Student: A tyrosine stands out on a strand of this target, a Bacteroidales protein with a type IV toxin-antitoxin AbiEi family antitoxin domain. How does a 67-residue minibinder meet it?

Target: METNKDMLKDGFIKSRDTDKKSYRKLLHATKVGEVTRLKRGVYATEDALANTMIDVEKIVPGGILCLYSAWNFYEMTTQTPSAYFIAINRDRKVVVPDFPDIQLVYQNANILSIGCIETQIQDFKVSIYNKERCVCDAIKYRNKIGIDVMAEVLSSYLKASGRNIELLRTYAEQLRVLSSLRRYLEIQL

Starting binder: MTEEEKRAIVRAAYEFFERWLEENAPLIERLEKEAREEGDKNAASHFWSIGADYYDGYYQAKGYLSR

Folding the sequences together gives this model.
């Protein structure tokens, strides 16, 4: 953990910890977009926001990181996620806060848990889809995310060590994308 | 039920999904973007998922008819 004032705060600044001159600078930095106001009296730099993992379970109980968020975690795309992509049961009603940016992905209960694992990111236990589910989702959602992104995810998976083709085939069948997976595999190979 | 009868049911669904997507996919995408710009993230998430579900239905029906 870094120890200077900005690193001690991890790029977060509370207005009550500032004097009048520093507070005026903080307000100006916010106005010009150098920091973002998260709530009353709390501000953050863009770098702090980009590097801070949120406690997903508190915001979206039972949520699972998916799509761009999971692809970014596994370094399967060059795309930076525009929001936290979180899969939930389509019957759930969740109030999403103004910050952080969250995209809910509503799914049927019968597929929600496929490939779900728990991992530790920073100080938080996080539910996330494994790499094989990530590939299946790239195919399943290709019309929303784009064929180029789907191809990037698939290619990245196939090139990596530790891939599990048998598990990928099993998930693809359960998610009903097996025929599509086979076609795209023929193109990539 | 005969296979011919099953395929007729699935074809009706396929044609419904296809028509809906042709008519409404750009509109649902615009609704998503507008909701996000207005800060209504729940509405944006619903519009995103509705569009995705119609593509999923289309592909499921197409897959069955390709058997």
């Amino acid at each position: 953990m870094e120890t200077n004032k900005d690193m001690l705060k991890d790029g977060f600044i509370k207005s009550r910890d500032t004097d009048k001159k520093s507070y005026r600078k903080l307000l100006h930095a916010t106005k010009v977009g150098e920091v973002t106001r998260l709530k009353r009296g709390v501000y953050a730099t863009e770098d702090a926001l980009a590097n801070t993992m949120i406690d997903v379970e508190k915001i979206v109980p039972g949520g699972i990181l998916c799509l761009y968020s999971a692809w970014n975690f596994y370094e399967m795309t060059t795309q930076t996620p525009s929001a936290y992509f979180i899969a939930i049961n389509r019957d759930r009603k969740v109030v999403v806060p103004d910050f952080p940016d969250i995209q809910l992905v509503y799914q049927n209960a019968n597929i929600l848990s496929i490939g779900c694992i728990e991992t530790q990111i920073q100080d938080f236990k996080v539910s996330i889809y494994n790499k094989e589910r990530c590939v299946c989702d790239a195919i399943k959602y290709r019309n929303k995310i784009g064929i180029d992104v789907m191809a990037e995810v698939l290619s990245s998976y196939l090139k990596a060590s530790g891939r599990n083709i048998e598990l990928l085939r099993t998930y693809a069948e359960q998610l009903r994308v097996l025929s599509s997976l086979r076609r795209y595999l023929e193109i990539q190979l | 039920m005969t296979e011919e009868e099953k395929r007729a049911i699935v074809r009706a669904a396929y044609e419904f999904f296809e028509r809906w997507l042709e008519e409404n996919a750009p509109l649902i995408e615009r609704l998503e973007k507008e909701a996000r710009e207005e800060g209504d993230k729940n509405a944006a998430s619903h519009f995103w998922s509705i569009g995705a579900d119609y593509y999923d239905g289309y592909y499921q029906a197409k897959g069955y008819l390709s058997r």

Tutor: The structures and binding effects discussed here all come from computed predictions, not measurements. That tyrosine is the target's Tyr106. The binder's second helix runs past its strand, then across the target's Tyr141 and a basic patch that includes Lys140, Lys144 and Arg176.

Student: Could the binder swaps A44L+Y55R+Q60E cost it some grip?

Tutor: Yes, the predicted grip loosens. Originally, binder Ala44 grazes target Gln103, while binder Tyr55 and Gln60 rest against target Asn143 and Arg176, respectively. The variant cannot be placed reliably, and no single swap can be blamed. The start remains the working design.

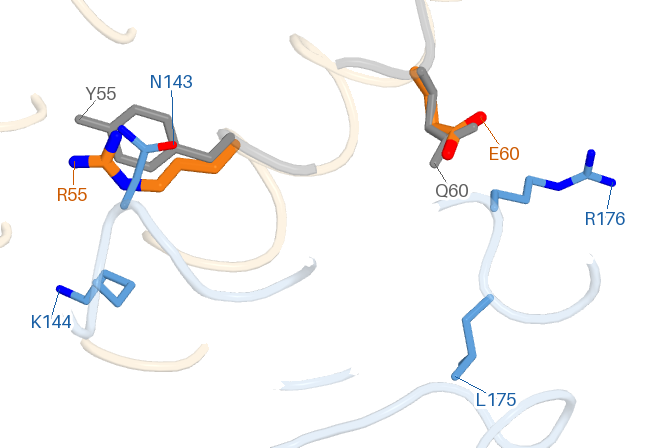
Q60E and Y55R laid onto the earlier pose, with old side chains gray, new ones orange, and target Asn143, Lys144, Leu175 and Arg176 blue. Only one of the repeated predictions is pictured each time, with dashes for its possible hydrogen bonds; the description keeps to bonds found in a majority of the models.

Student: Does H46E leave binding unchanged?

Tutor: No, predicted binding goes up. Binder His46 touches and hydrogen-bonds to target Tyr106, whereas Glu46 keeps only the packing. That does not explain the gain, though a negative charge may suit this generally basic site. H46E joins the working design.

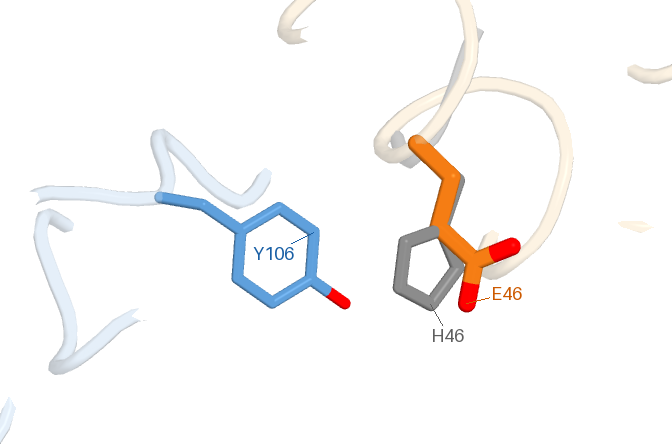
H46E beside target Tyr106.

Student: Does the K41R+S45R+D53R variant lose affinity?

Tutor: Yes, much of the predicted affinity is lost. Binder Lys41 and Asp53 form salt bridges with target Asp101 and Arg90, and binder Ser45 hydrogen-bonds to target Gln103 and the Leu104 backbone. The variant has no dependable bound arrangement. Arginine might crowd the strand at 45 or repel target Arg90 at 53, but these effects are not separated.

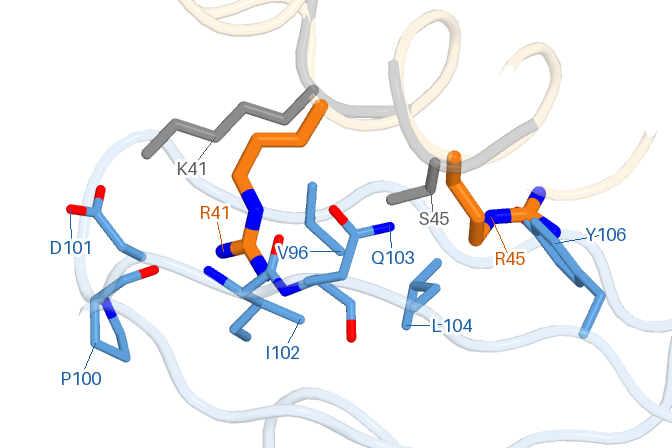
S45R and K41R laid onto the earlier pose, near target Val96, Asp101, Gln103 and Leu104.

Student: Does S45I+S49I raise, lower or preserve binding?

Tutor: It lowers predicted binding sharply. Both binder serines lie against the target strand, Ser45 at Gln103 and Leu104, Ser49 at Tyr106. The new contacts are uncertain, but isoleucine is bulkier and its side chain cannot hydrogen-bond, which plausibly suits such close, polar quarters poorly.

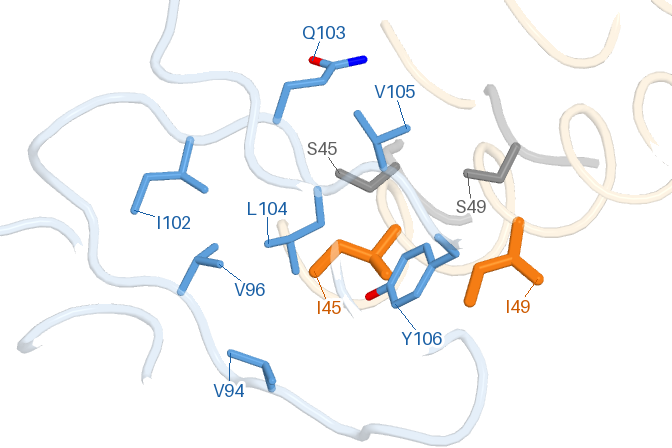
S45I and S49I along target Gln103, Leu104, Val105 and Tyr106.

Student: Is the interaction likely to be reinforced by S45Y+G63S?

Tutor: No, it is predicted to be badly undermined. Binder Ser45 again gives way to something large, while binder Gly63 only brushes target Ser179 beforehand. Crowding at 45 is the likelier cause, though two swaps and no trustworthy placement leave that an inference.

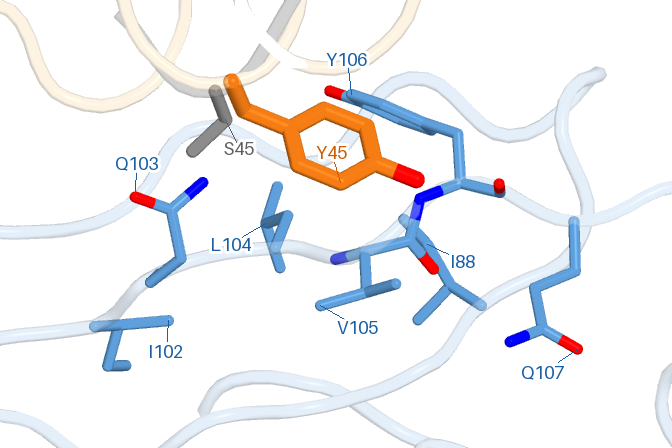
S45Y laid onto the earlier pose, near target Gln103, Leu104 and Tyr106.

Student: And N42F: good idea or bad idea for binding?

Tutor: Bad idea; modelled binding drops steeply. Binder Asn42 hydrogen-bonds to the backbone of target Val94 and Val96, and with Phe42 no convincing complex emerges. A phenyl ring cannot make those bonds, so this lone swap suggests that the amide anchors the binder to that loop.

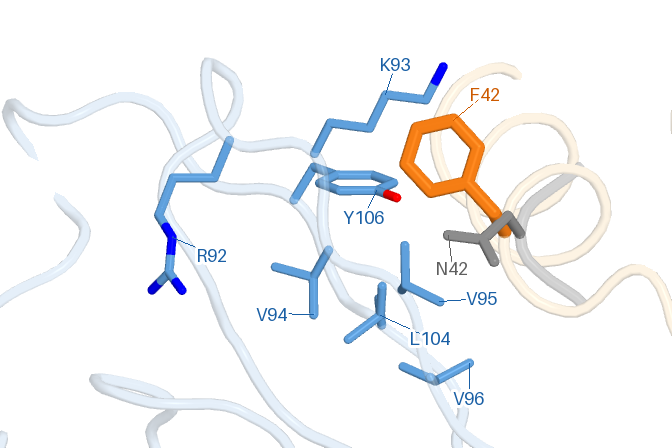
N42F near target Val94, Val95 and Val96.

Student: Could G63D cost the binder some of its grip?

Tutor: No, the computed grip tightens. Binder Gly63 lightly touches target Ser179, and Asp63 also just reaches target Arg176. Such faint contacts explain little, but aspartate may complement the nearby positive charge, and replacing glycine may steady the helix. The working design now carries H46E+G63D.

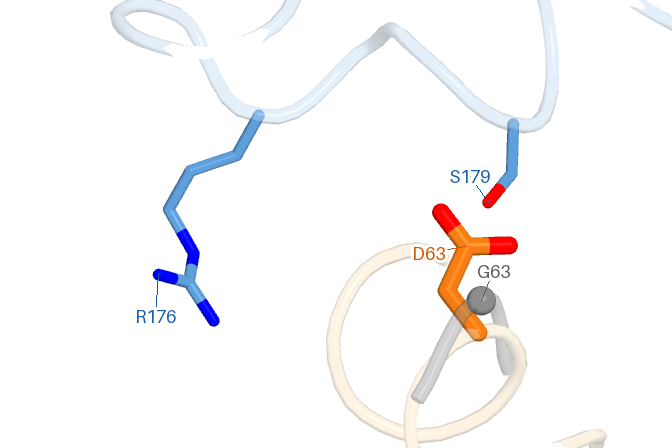
G63D beside target Arg176 and Ser179.

Student: Does K62G leave binding unchanged?

Tutor: Yes, predicted binding is essentially unchanged. Neither lysine nor glycine at this spot on the binder's second helix keeps contact with the target. The working design stays as it is.

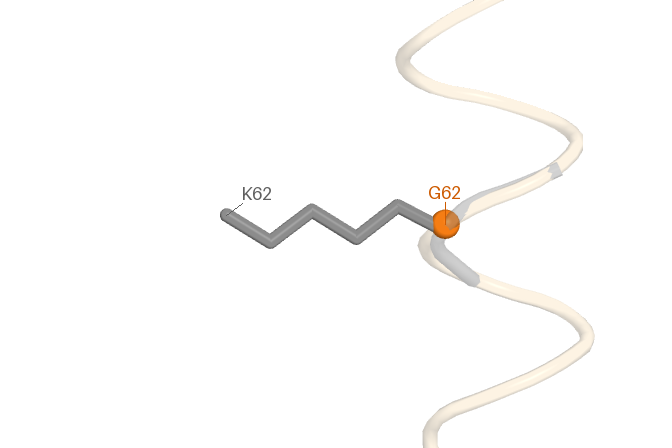
K62G, with no target residue close enough to draw.

Student: Does the K6R variant lose affinity?

Tutor: No, expected affinity is about the same. Binder position 6 lies on the first helix, where neither positive side chain engages the target steadily. The swap is not kept.

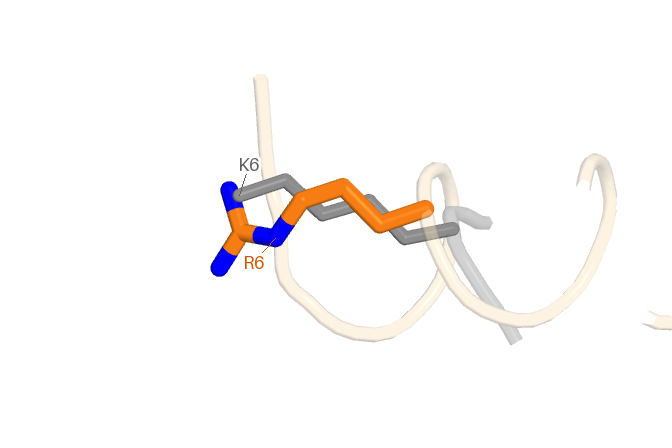
K6R, with no target residue within drawing range.

Student: Tell me whether A52E raises, lowers or preserves binding.

Tutor: It greatly lowers predicted binding. Binder Ala52 sits against target Tyr141, as does Glu52, and binder Lys41 even gains packing with target Asp101. The contacts therefore don't account for the loss. Perhaps this snug spot forces a larger, charged group to shed water without compensation.

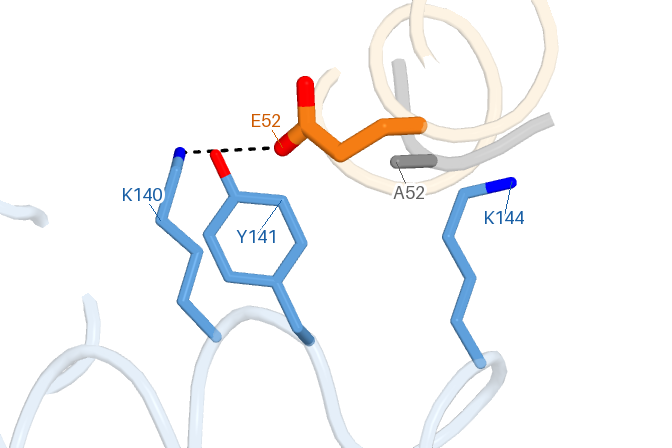
A52E among target Lys140, Tyr141 and Lys144.

Student: Is Y55F likely to reinforce the interaction?

Tutor: No, the prediction leaves it roughly as is. Binder Phe55 leans on target Asn143 just as Tyr55 does, and binder Asp56 picks up packing with target Lys140. The hydroxyl seems dispensable, but the working design retains tyrosine.

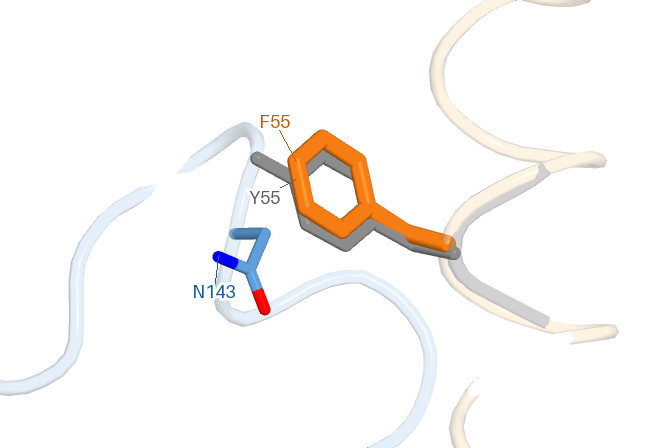
Y55F beside target Asn143.

Student: W48S, then: good idea or bad?

Tutor: Bad idea; computed binding plunges. Binder Trp48 nestles among target Leu67, Gln103, Val105, Tyr141 and Lys144, bridging strand and helix. With Ser48, the binder's position becomes uncertain, presumably because serine cannot fill the space that the broad ring occupies.

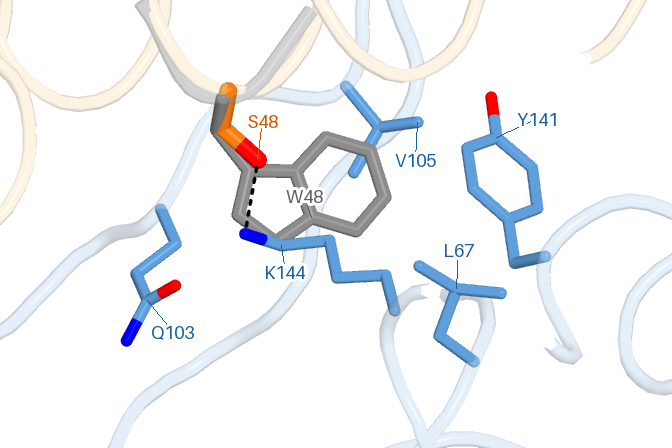
W48S amid target Leu67, Gln103, Val105, Tyr141 and Lys144.

Student: Could E46I+S49T+Y55F cost some grip?

Tutor: Yes, the modelled grip loosens. Before and after, binder positions 46 and 49 touch target Tyr106, and binder position 55 touches target Asn143, so the contacts offer no explanation. Since Y55F alone is neutral, suspicion falls on the lost charge at 46 or the branching near the backbone at 49.

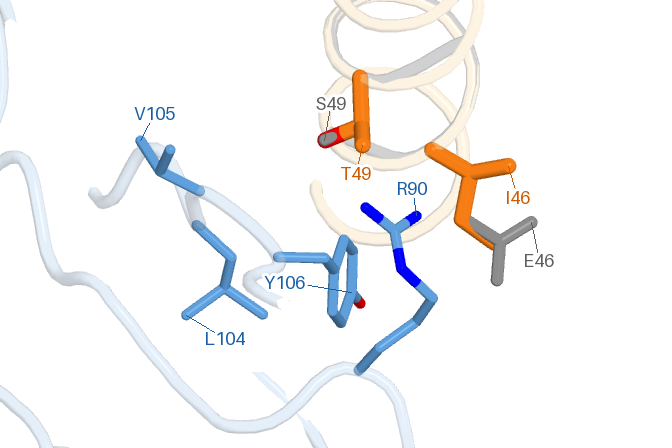
S49T and E46I near target Arg90, Leu104, Val105 and Tyr106.

Student: Does F17Y+S49N leave binding unchanged?

Tutor: No, predicted binding goes up. In the working design, Ser49 merely rests against target Tyr106. Asn49 keeps that contact and adds hydrogen bonds to the backbone of target Leu104 and Tyr106. Binder position 17, on the first helix, has no lasting target contact either way. The amide is the more plausible contributor, though it is not isolated. Both swaps carry forward.

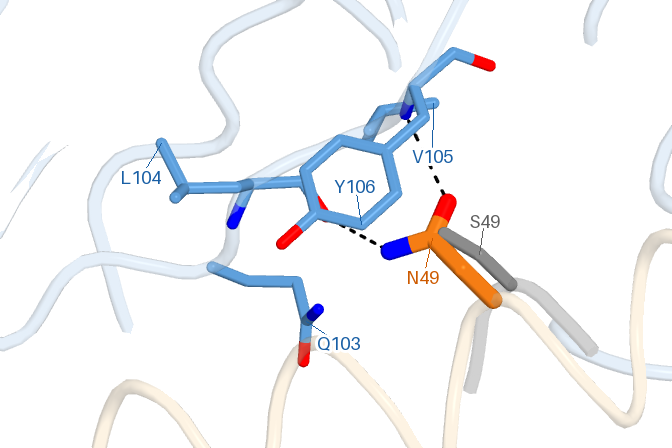
S49N along target Gln103, Leu104, Val105 and Tyr106.

Student: Does K6R lose affinity on this new background?

Tutor: No, predicted affinity is more or less preserved. Binder Arg6, like Lys6, finds no steady partner on the target, and lysine stays.

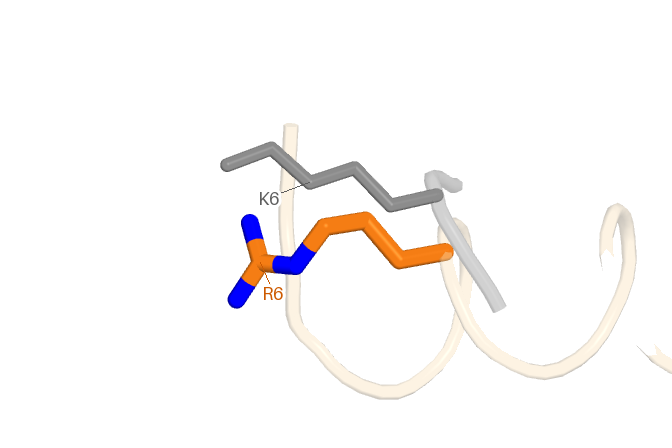
K6R, with no target residue near enough to show.

Student: Does L21I+F47Y+K62G raise, lower or preserve binding?

Tutor: It raises predicted binding. None of these binder positions holds a target contact before or after. Elsewhere, binder Asp56 and Asp63 gain packing against target Lys140 and Ser179, while binder Tyr59 loses its hydrogen bond to target Asn143. The helices may settle differently, but no individual swap earns the credit. All three are kept.

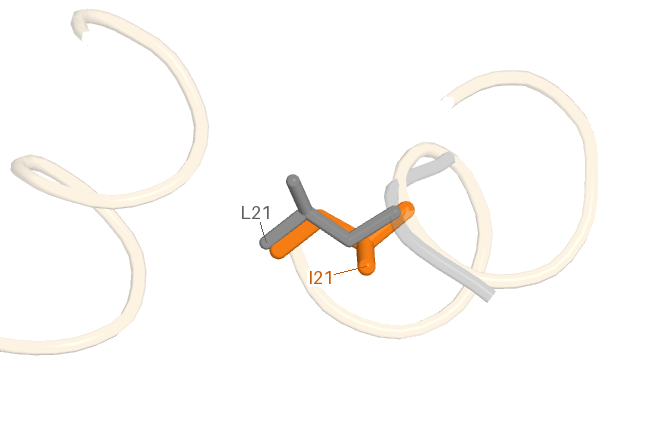
L21I, with no target residue close enough to appear.

Student: Which design comes out best overall?

Tutor: The one carrying F17Y+L21I+H46E+F47Y+S49N+K62G+G63D. It is predicted to bind far better than the start, and its interface is modelled with confidence.

Final binder: MTEEEKRAIVRAAYEFYERWIEENAPLIERLEKEAREEGDKNAASEYWNIGADYYDGYYQAGDYLSR

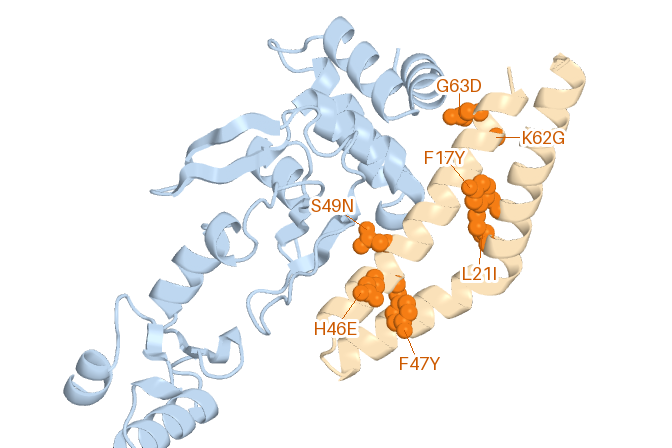
The whole final complex, with the target pale blue, the binder pale orange, and side chains that differ from the start as orange spheres.

Student: So what does this target want from a binder?

Tutor: The predictions favor a helix with a large aromatic anchor, Trp48, between the target's strand and Tyr141, and a small neighbor, Ala52. They favor compact polar side chains that hydrogen-bond to target backbone: binder Asn42 at the loop, and Ser45 and Asn49 at the strand. Binder Glu46 rests on target Tyr106, while the binder's rings at 55 and 59 cover target Asn143.

Around that core, they favor complementary charges. In the final model, binder Lys41 pairs with target Asp101, and binder Asp53, Asp56 and Asp63 pair with target Arg90, Lys140 and Arg183, respectively.

On the binder, single swaps argue against serine at 48, phenylalanine at 42 and glutamate at 52, so even this basic surface does not welcome acid everywhere. Combined swaps warn, less directly, against bulk at 45, isoleucine or threonine at 49, and reversing the charge at 53.